Q: The target is a LuxR-family transcriptional regulator from Actinomycetes, possibly just one domain of it: MVALAVRPATTDSERGQSRLSRSERVIEVRLTREERMILALLADGYLLDGIARRMCTSNRTLRRRIRGVCDRLGVQTPIQAVAWAARRGLI

The starting binder is a nanobody: EVQLVESGGGVVQPGGSLRLSCAASGFTVNAYNMYWYRQAAGIERELIASITFGGIINYVDSVKGRFTISRDNSENTMYLQMNSLRAEDTGLYYCAAFEVIETPTKVILREYWGQGTLVTVSS

Computed backbone of the complex, before any changes:
């Protein structure tokens, strides 16, 4: 089983530890500049209300944008998205 | 075309040493932040060491004092010297480079990964 940055291996990968294929070695993630800003503000400890005001948007719209980012990253929580981004130098 | 190729994995007894290499082509190793990850069977790939393009080095606690990351710009290669190896160090080792590309509307993260090299520490 080949492990990707997007998804960890399943239990059957223990028997089939294998090197990454060529297609698994280049991964691209796209964010809008706003989405990166949202992650940066979360990392700096801003609460959702403060982020929404700073970006001139509603709390509902902000939560929807954050959920969308989490879904694209394959993570469940905003803190996981922040950690993902920080480890990769995005923020 | 960017490529990363790891080598140097093998079977070693506990307490032994291995040196992993990550040969890069299509970019220079000092132009990007670069990373070593490892993946034990049944576990998510974990970051273990990094070196920024400016030369700042970080390790996770479990490898501090035992592993040393370095790079050689003349060989365009990053290294991981692994000493005092333990059974828990067994796994596939990957090198990675991450590129952040900014356009007027988007921020694009491009991840380049090697194929992985297997390290087995067994008694």
């Amino acid at each position: 089983m080949v492990a990707l940055a997007v998804r960890p291996a399943t239990t059957d990968s223990e028997r089939g530890q294998s090197r990454l294929s060529r297609s698994e070695r280049v991964i691209e993630v796209r964010l809008t500049r706003e989405e990166r800003m949202i992650l940066a503000l979360l990392a700096d400890g801003y609460l959702l209300d403060g982020i929404a005001r700073r970006m001139c948007t509603s709390n509902r719209t902000l939560r929807r944008r954050i959920r969308g980012v989490c879904d694209r990253l394959g993570v469940q929580t905003p803190i996981q998205a922040v950690a993902w981004a920080a480890r990769r130098g995005l923020i | 075309e960017v490529q990363l190729v790891e080598s140097g994995g093998g079977v070693v007894q506990p307490g032994g040493s291995l040196r992993l290499s990550c040969a890069a082509s299509g970019f220079t190793v000092n132009a990007y932040n670069m990373y070593w990850y490892r993946q034990a069977a049944g576990i998510e790939r974990e970051l273990i060491a990094s070196i920024t393009f400016g030369g700042i080095i970080n390790y996770v606690d479990s490898v501090k004092g035992r592993f040393t990351i370095s790079r050689d710009n003349s060989e365009n290669t990053m290294y991981l010297q692994m000493n005092s190896l333990r059974a828990e160090d067994t796994g596939l080792y990957y090198c990675a480079a991450f590129e952040v590309i900014e356009t007027p509307t988007k921020v694009i993260l491009r991840e380049y990964w090697g194929q992985g090299t297997l390290v087995t520490v067994s008694s």

How does it sit on the target?

A: The structures and binding changes described here are computational predictions, not observations. Numbering is sequential along each chain, with no antibody scheme.

The binder's CDR3 loop lies along a target strand, with Val107, Leu109 and Glu111 pairing backbone to backbone with target Leu31, Val29 and Ile27. Binder Glu102 forms salt bridges with target Arg33 and Arg36, and Glu111 with target Arg88. Leu109 rests against target Trp84, Arg88 and Leu90, while the nanobody's framework covers target Leu20.

Q: What happens in the first trial, with V107T, R110M and Y112M?

A: They are predicted to diminish binding greatly. Beforehand, Val107 touches target Arg33 and Arg36, Arg110 pairs with target Glu28, and Tyr112 lies on target Val26. The variant cannot be placed reliably, so its contacts are unknown. The start remains the working design.

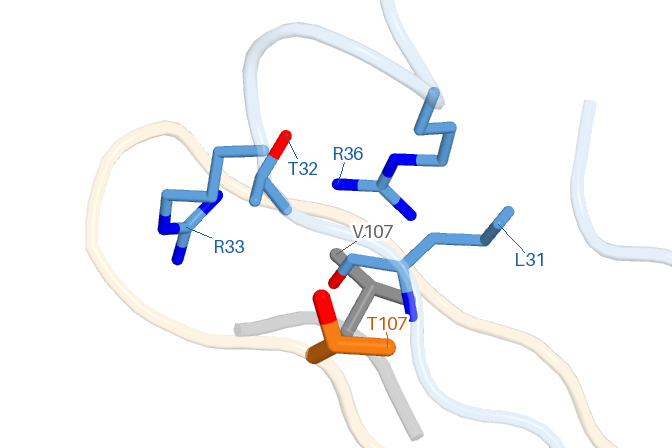
V107T overlaid on the earlier pose near target Leu31, Arg33 and Arg36, with the old side chain gray, the new one orange and target residues blue. Here and below, any dashes link polar atoms that lie close in one sampled model; the text counts only contacts that most of the models share.

Q: What about R110F with E111R?

A: This pair is expected to reduce affinity sharply. It removes the charges that pair with target Glu28 and Arg88, and an arginine at binder position 111 might repel Arg88. There is no dependable structure to confirm that.

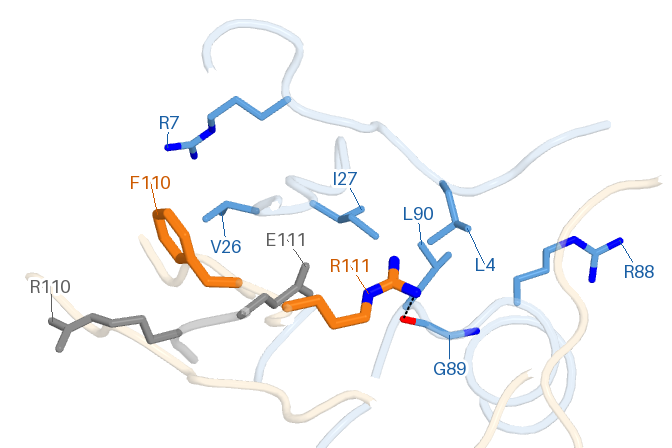
E111R and R110F with target Val26, Ile27 and Arg88.

Q: And V100H, T105Q and R110Y?

A: Together they are predicted to be very harmful. In the working design, Val100 touches target Leu90, Thr105 bonds to the backbone of target Arg33, and Arg110 pairs with target Glu28. With the new pose uncertain, the cause stays open.

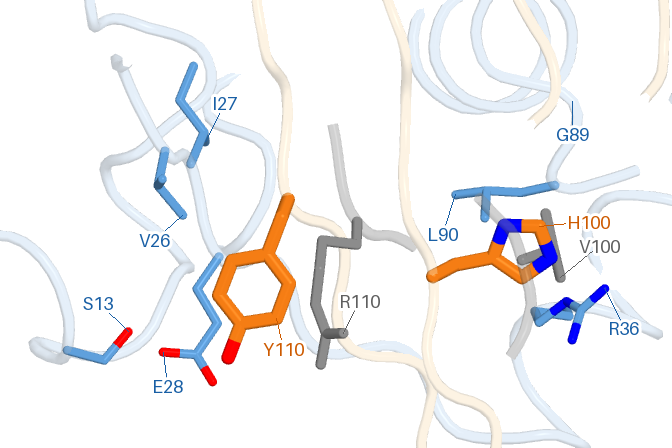
R110Y and V100H with target Val26, Glu28 and Leu90.

Q: How do V100I and K106E fare?

A: They are expected to enhance affinity, and both enter the working design. Ile100 keeps the contact with target Leu90 and reaches Gly89 as well. Lys106 only grazes the target, whereas Glu106 forms a salt bridge with target Arg30. An acid plausibly suits this arginine-rich surface, though either change could supply the gain.

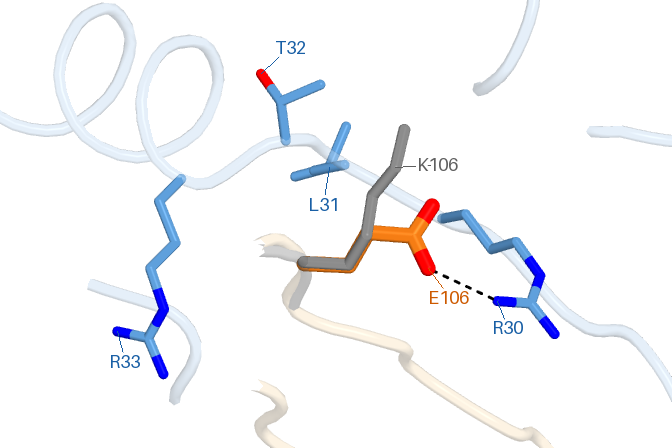
K106E beside target Arg30, Leu31, Thr32 and Arg33.

Q: What comes of E106F and L109I?

A: The pair is predicted to be harmless but no improvement, so it is not kept. Phe106 gives up the salt bridge to target Arg30 and leans on Thr32. Ile109 keeps leucine's contacts and adds packing against target Val29 and Leu31. Gains and losses may cancel.

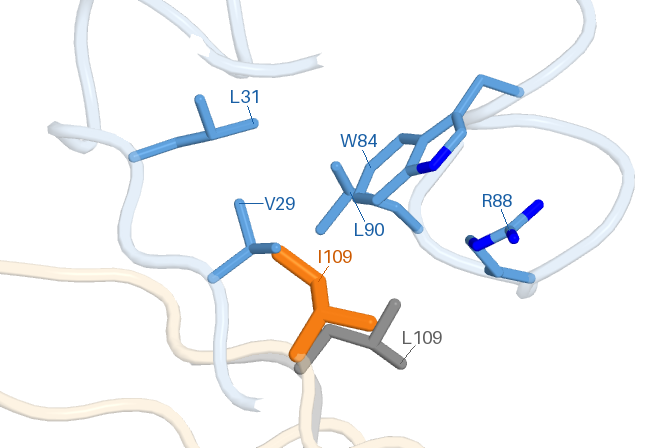
L109I among target Val29, Leu31, Trp84, Arg88 and Leu90.

Q: What does F98V do alone?

A: It is predicted to boost binding and joins the working design. Valine touches target Arg88 just as phenylalanine does, but binder Tyr35 now lies against target Arg87 and hydrogen-bonds to its backbone, and binder Val107 reaches target Leu90. The smaller side chain may let its neighbours settle closer.

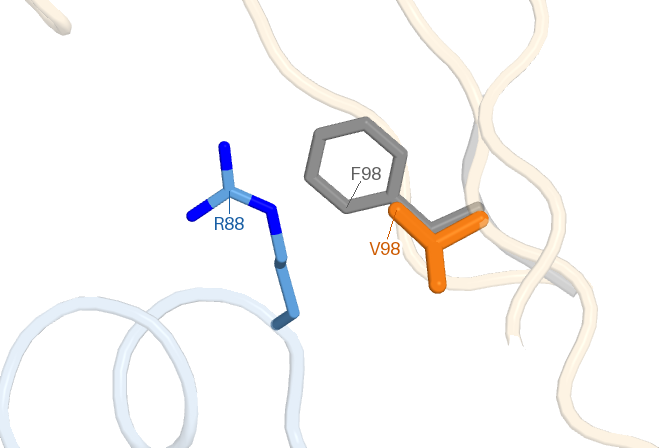
F98V next to target Arg88.

Q: How about E102A with E111D?

A: These are expected to reduce affinity severely, and no trustworthy pose emerges. Alanine cannot make Glu102's salt bridges to target Arg33 and Arg36. Asp111 keeps its charge but may be too short to reach target Arg88.

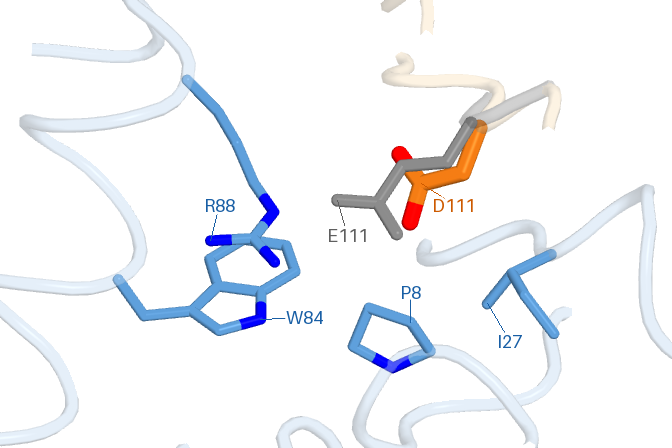
E111D overlaid on the earlier pose, with target Ile27, Trp84 and Arg88.

Q: And V98E, L109F and Y112F?

A: The combination is predicted to be very harmful. Glu98 hardly reaches target Arg88, Phe109 loses leucine's contact with target Leu90, and binder Tyr35 lets go of target Arg87. Phe112 still covers target Val26, which makes the other two changes likelier causes.

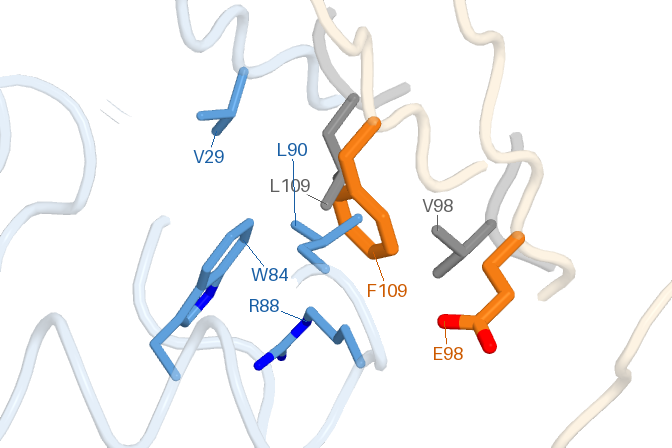
L109F and V98E with target Val29, Trp84, Arg88 and Leu90.

Q: What follows from E111Y and Y112R?

A: They are predicted to diminish binding steeply. The binder loses the acid that pairs with target Arg88 and the ring that rests on target Val26. Where the replacements sit is unclear, since the complex cannot be modelled with confidence.

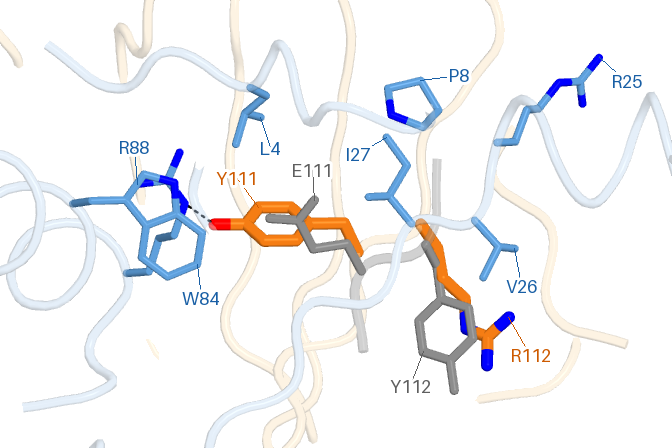
E111Y and Y112R with target Arg25, Val26, Ile27 and Arg88.

Q: What is the effect of Y35E, in CDR1?

A: That change alone is expected to reduce affinity greatly. Glu35 gains a salt bridge to target Arg88 but loses tyrosine's packing and hydrogen bond at target Arg87. Binder Glu102 and Thr103 also lose their bonds to target Arg33. A new charge pair apparently cannot replace the ring's fit.

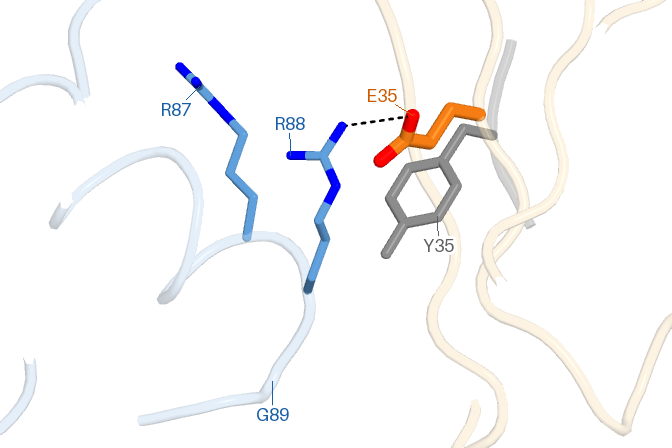
Y35E beside target Arg87, Arg88 and Gly89.

Q: How does the trial with V98Y, E102Y and E111Y turn out?

A: It is predicted to be very harmful. Tyr98 and Tyr111 hydrogen-bond to target Arg88, but the salt bridge there is gone. Tyr102 merely brushes target Arg36, where glutamate engages both it and Arg33, and binder Tyr35 leaves target Arg87. Neutral hydrogen bonds seem a poor exchange for these charge pairs.

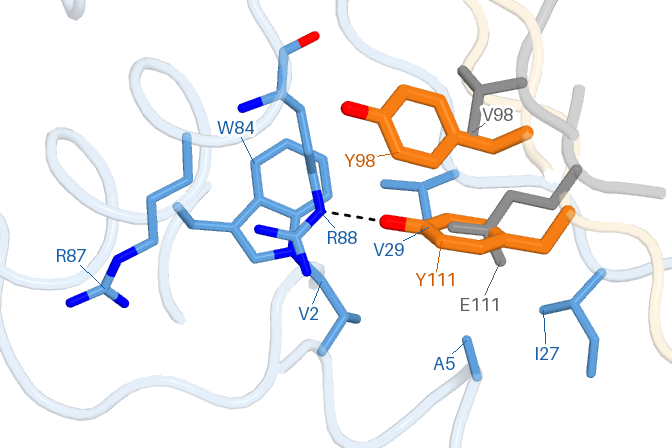
E111Y and V98Y with target Ile27, Trp84, Arg87 and Arg88.

Q: What about Y35E, E102D and T103E together?

A: This set is predicted to diminish binding greatly. Glu35 trades the tyrosine's contacts for salt bridges with target Arg87 and Arg88. Asp102 holds target Arg36 but not Arg33, and Glu103 loses the backbone hydrogen bond to that same Arg33. Extra negative charge is evidently not enough.

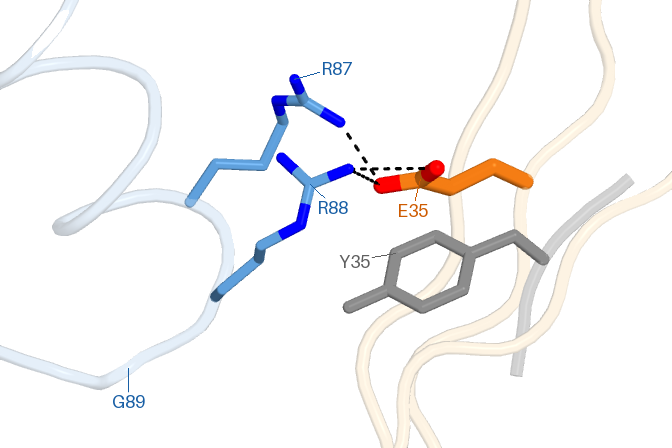
Y35E with target Arg87, Arg88 and Gly89.

Q: And A31S, F53S and R110F?

A: These are predicted to be helpful, and all three pass into the working design. Binder positions 31 and 53 have no lasting contact with the target before or after. Phe110 lies against target Glu28 as arginine does, but without the salt bridge, so the contacts do not explain the gain. The result does suggest that E111R is the liability in the earlier pairing with R110F.

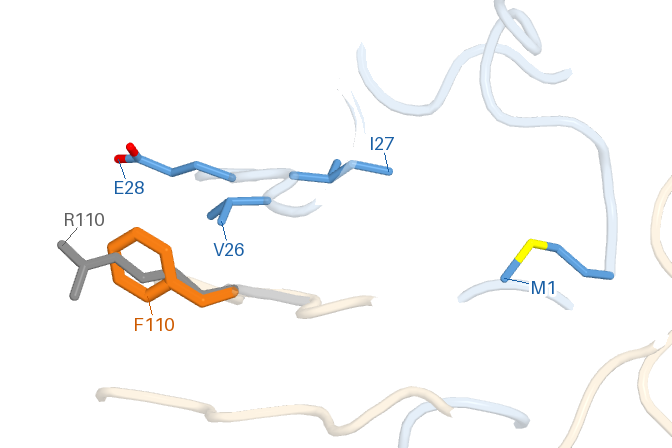
R110F near target Val26, Ile27 and Glu28.

Q: What do Y32R, E102D and F110Y do?

A: They are expected to leave affinity about the same and are not carried forward. Binder position 32 stays clear of the target, Asp102 here keeps the salt bridges to target Arg33 and Arg36, and Tyr110 takes over the packing on target Glu28.

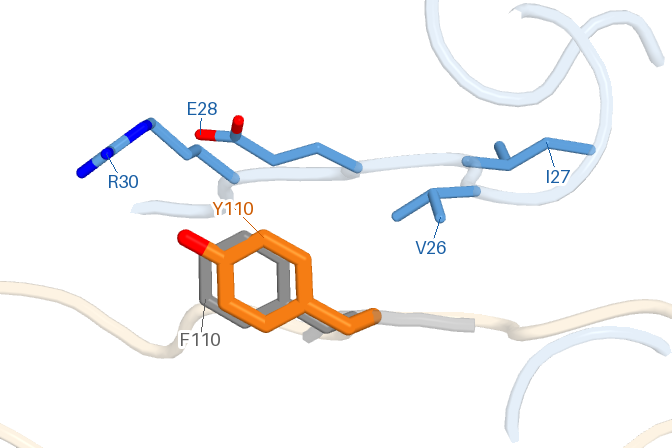
F110Y near target Val26, Glu28 and Arg30.

Q: How do N33G, I100V and E102Y compare?

A: They are expected to reduce affinity drastically, with no reliable pose to inspect. In the working design, binder Asn33 only skims target Arg88 and Gly89, and Ile100 touches target Leu90, as valine can too. Losing Glu102's salt bridges is a plausible cause, though it is not isolated.

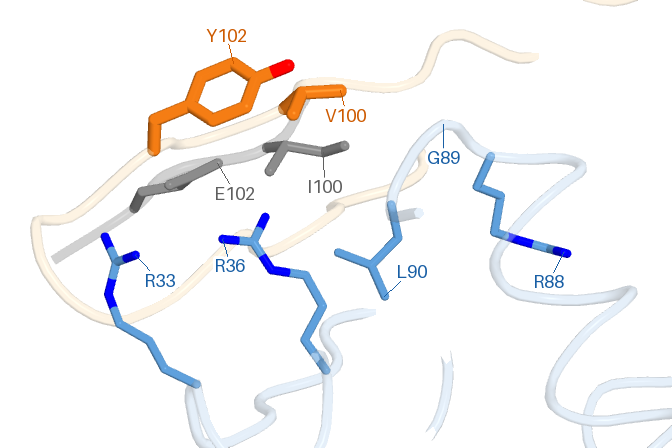
E102Y and I100V overlaid on the earlier pose, with target Arg33, Arg36 and Leu90.

Q: What about T103E by itself?

A: It is predicted to be harmless, without a gain, so threonine stays. Either residue hydrogen-bonds to target Arg33 through the binder's backbone, which may be why the side chain matters little here.

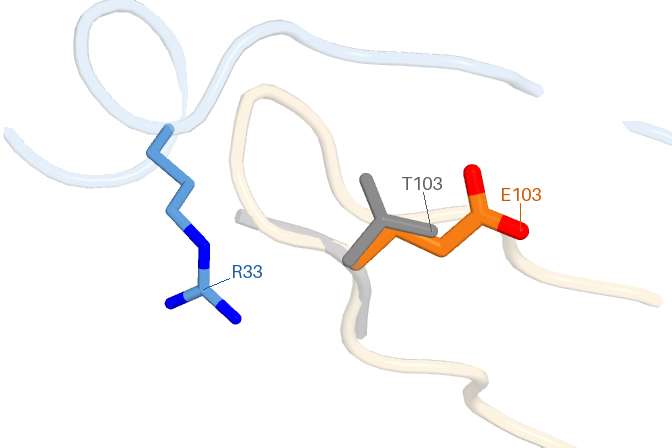
T103E beside target Arg33.

Q: And P104L, L109I and Y112N?

A: This variant is predicted to diminish binding. Binder position 104 scarcely meets target Arg33 either way. Ile109 adds packing on target Val29 and Leu31 but loses Arg88, and Asn112 loses tyrosine's hold on target Val26. Binder Tyr94 and Trp113 also slip off target Leu20. Since L109I appears in an earlier neutral trial, Y112N is a reasonable suspect.

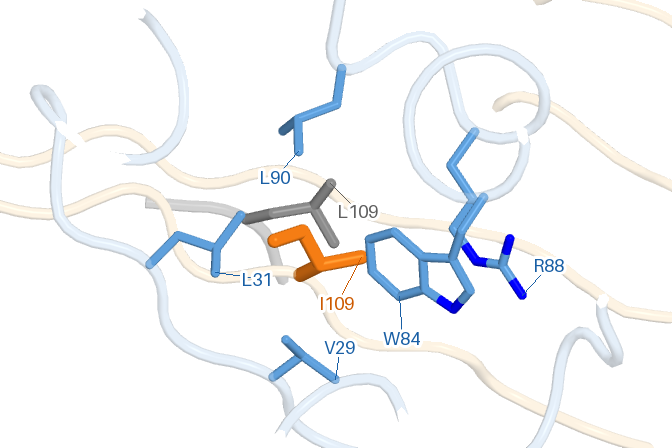
L109I with target Val29, Leu31, Trp84, Arg88 and Leu90.

Q: What happens with V98T, E102D and F110Y?

A: They are predicted to be harmful, so the working design stands. Thr98 still touches target Arg88 and Tyr110 target Glu28, but Asp102 loses target Arg33 and binder Val107 loses target Leu90. E102D and F110Y are tolerated alongside Y32R, which hints that the more polar threonine is at fault.

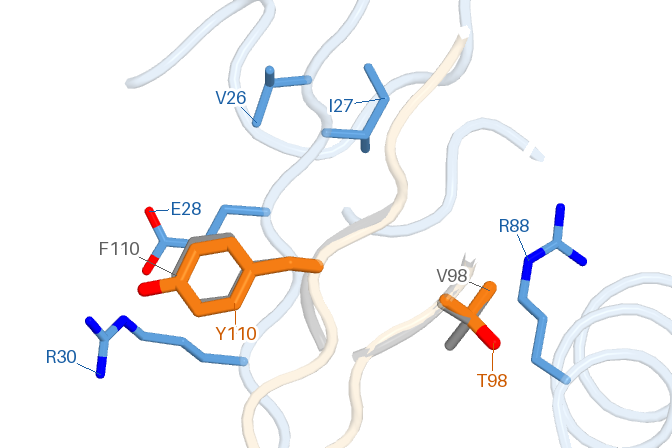
F110Y and V98T with target Val26, Glu28 and Arg88.

Q: Which design ranks best overall?

A: The one carrying A31S, F53S, F98V, V100I, K106E and R110F. Together these are expected to enhance affinity greatly over the start, and the interface is modelled with confidence. Its sequence is: EVQLVESGGGVVQPGGSLRLSCAASGFTVNSYNMYWYRQAAGIERELIASITSGGIINYVDSVKGRFTISRDNSENTMYLQMNSLRAEDTGLYYCAAVEIIETPTEVILFEYWGQGTLVTVSS

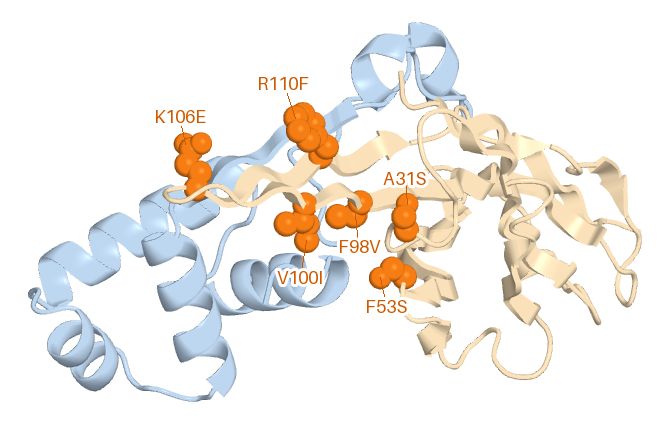
The whole final complex, with the target pale blue, the binder pale orange and side chains that differ from the start as orange spheres.

Q: What does this target want from a binder?

A: The predictions favor a CDR3 that pairs with the target's strand through the backbone of positions 107, 109 and 111, with framework Tyr94 and Trp113 covering target Leu20. They favor acids at particular sites: binder Glu102 facing target Arg33 and Arg36, and Glu111 facing target Arg88. Aspartate at 102 holds less consistently, and Glu106, opposite target Arg30, appears replaceable.

For packing, they favor a small nonpolar valine at binder position 98, aliphatic side chains at 100 and 109 against target Leu90, Tyr35 against target Arg87, and probably a ring at 112 over target Val26. Binder position 110 accepts an aromatic side chain, and 103 tolerates glutamate.

They argue against replacing binder Glu111, removing the charge at 102, or putting bulky or polar residues at 98, though most of that evidence comes from combined changes. The clearest warning is against trading Tyr35 for glutamate: even among so many target arginines, an added salt bridge need not make up for a well-fitted ring.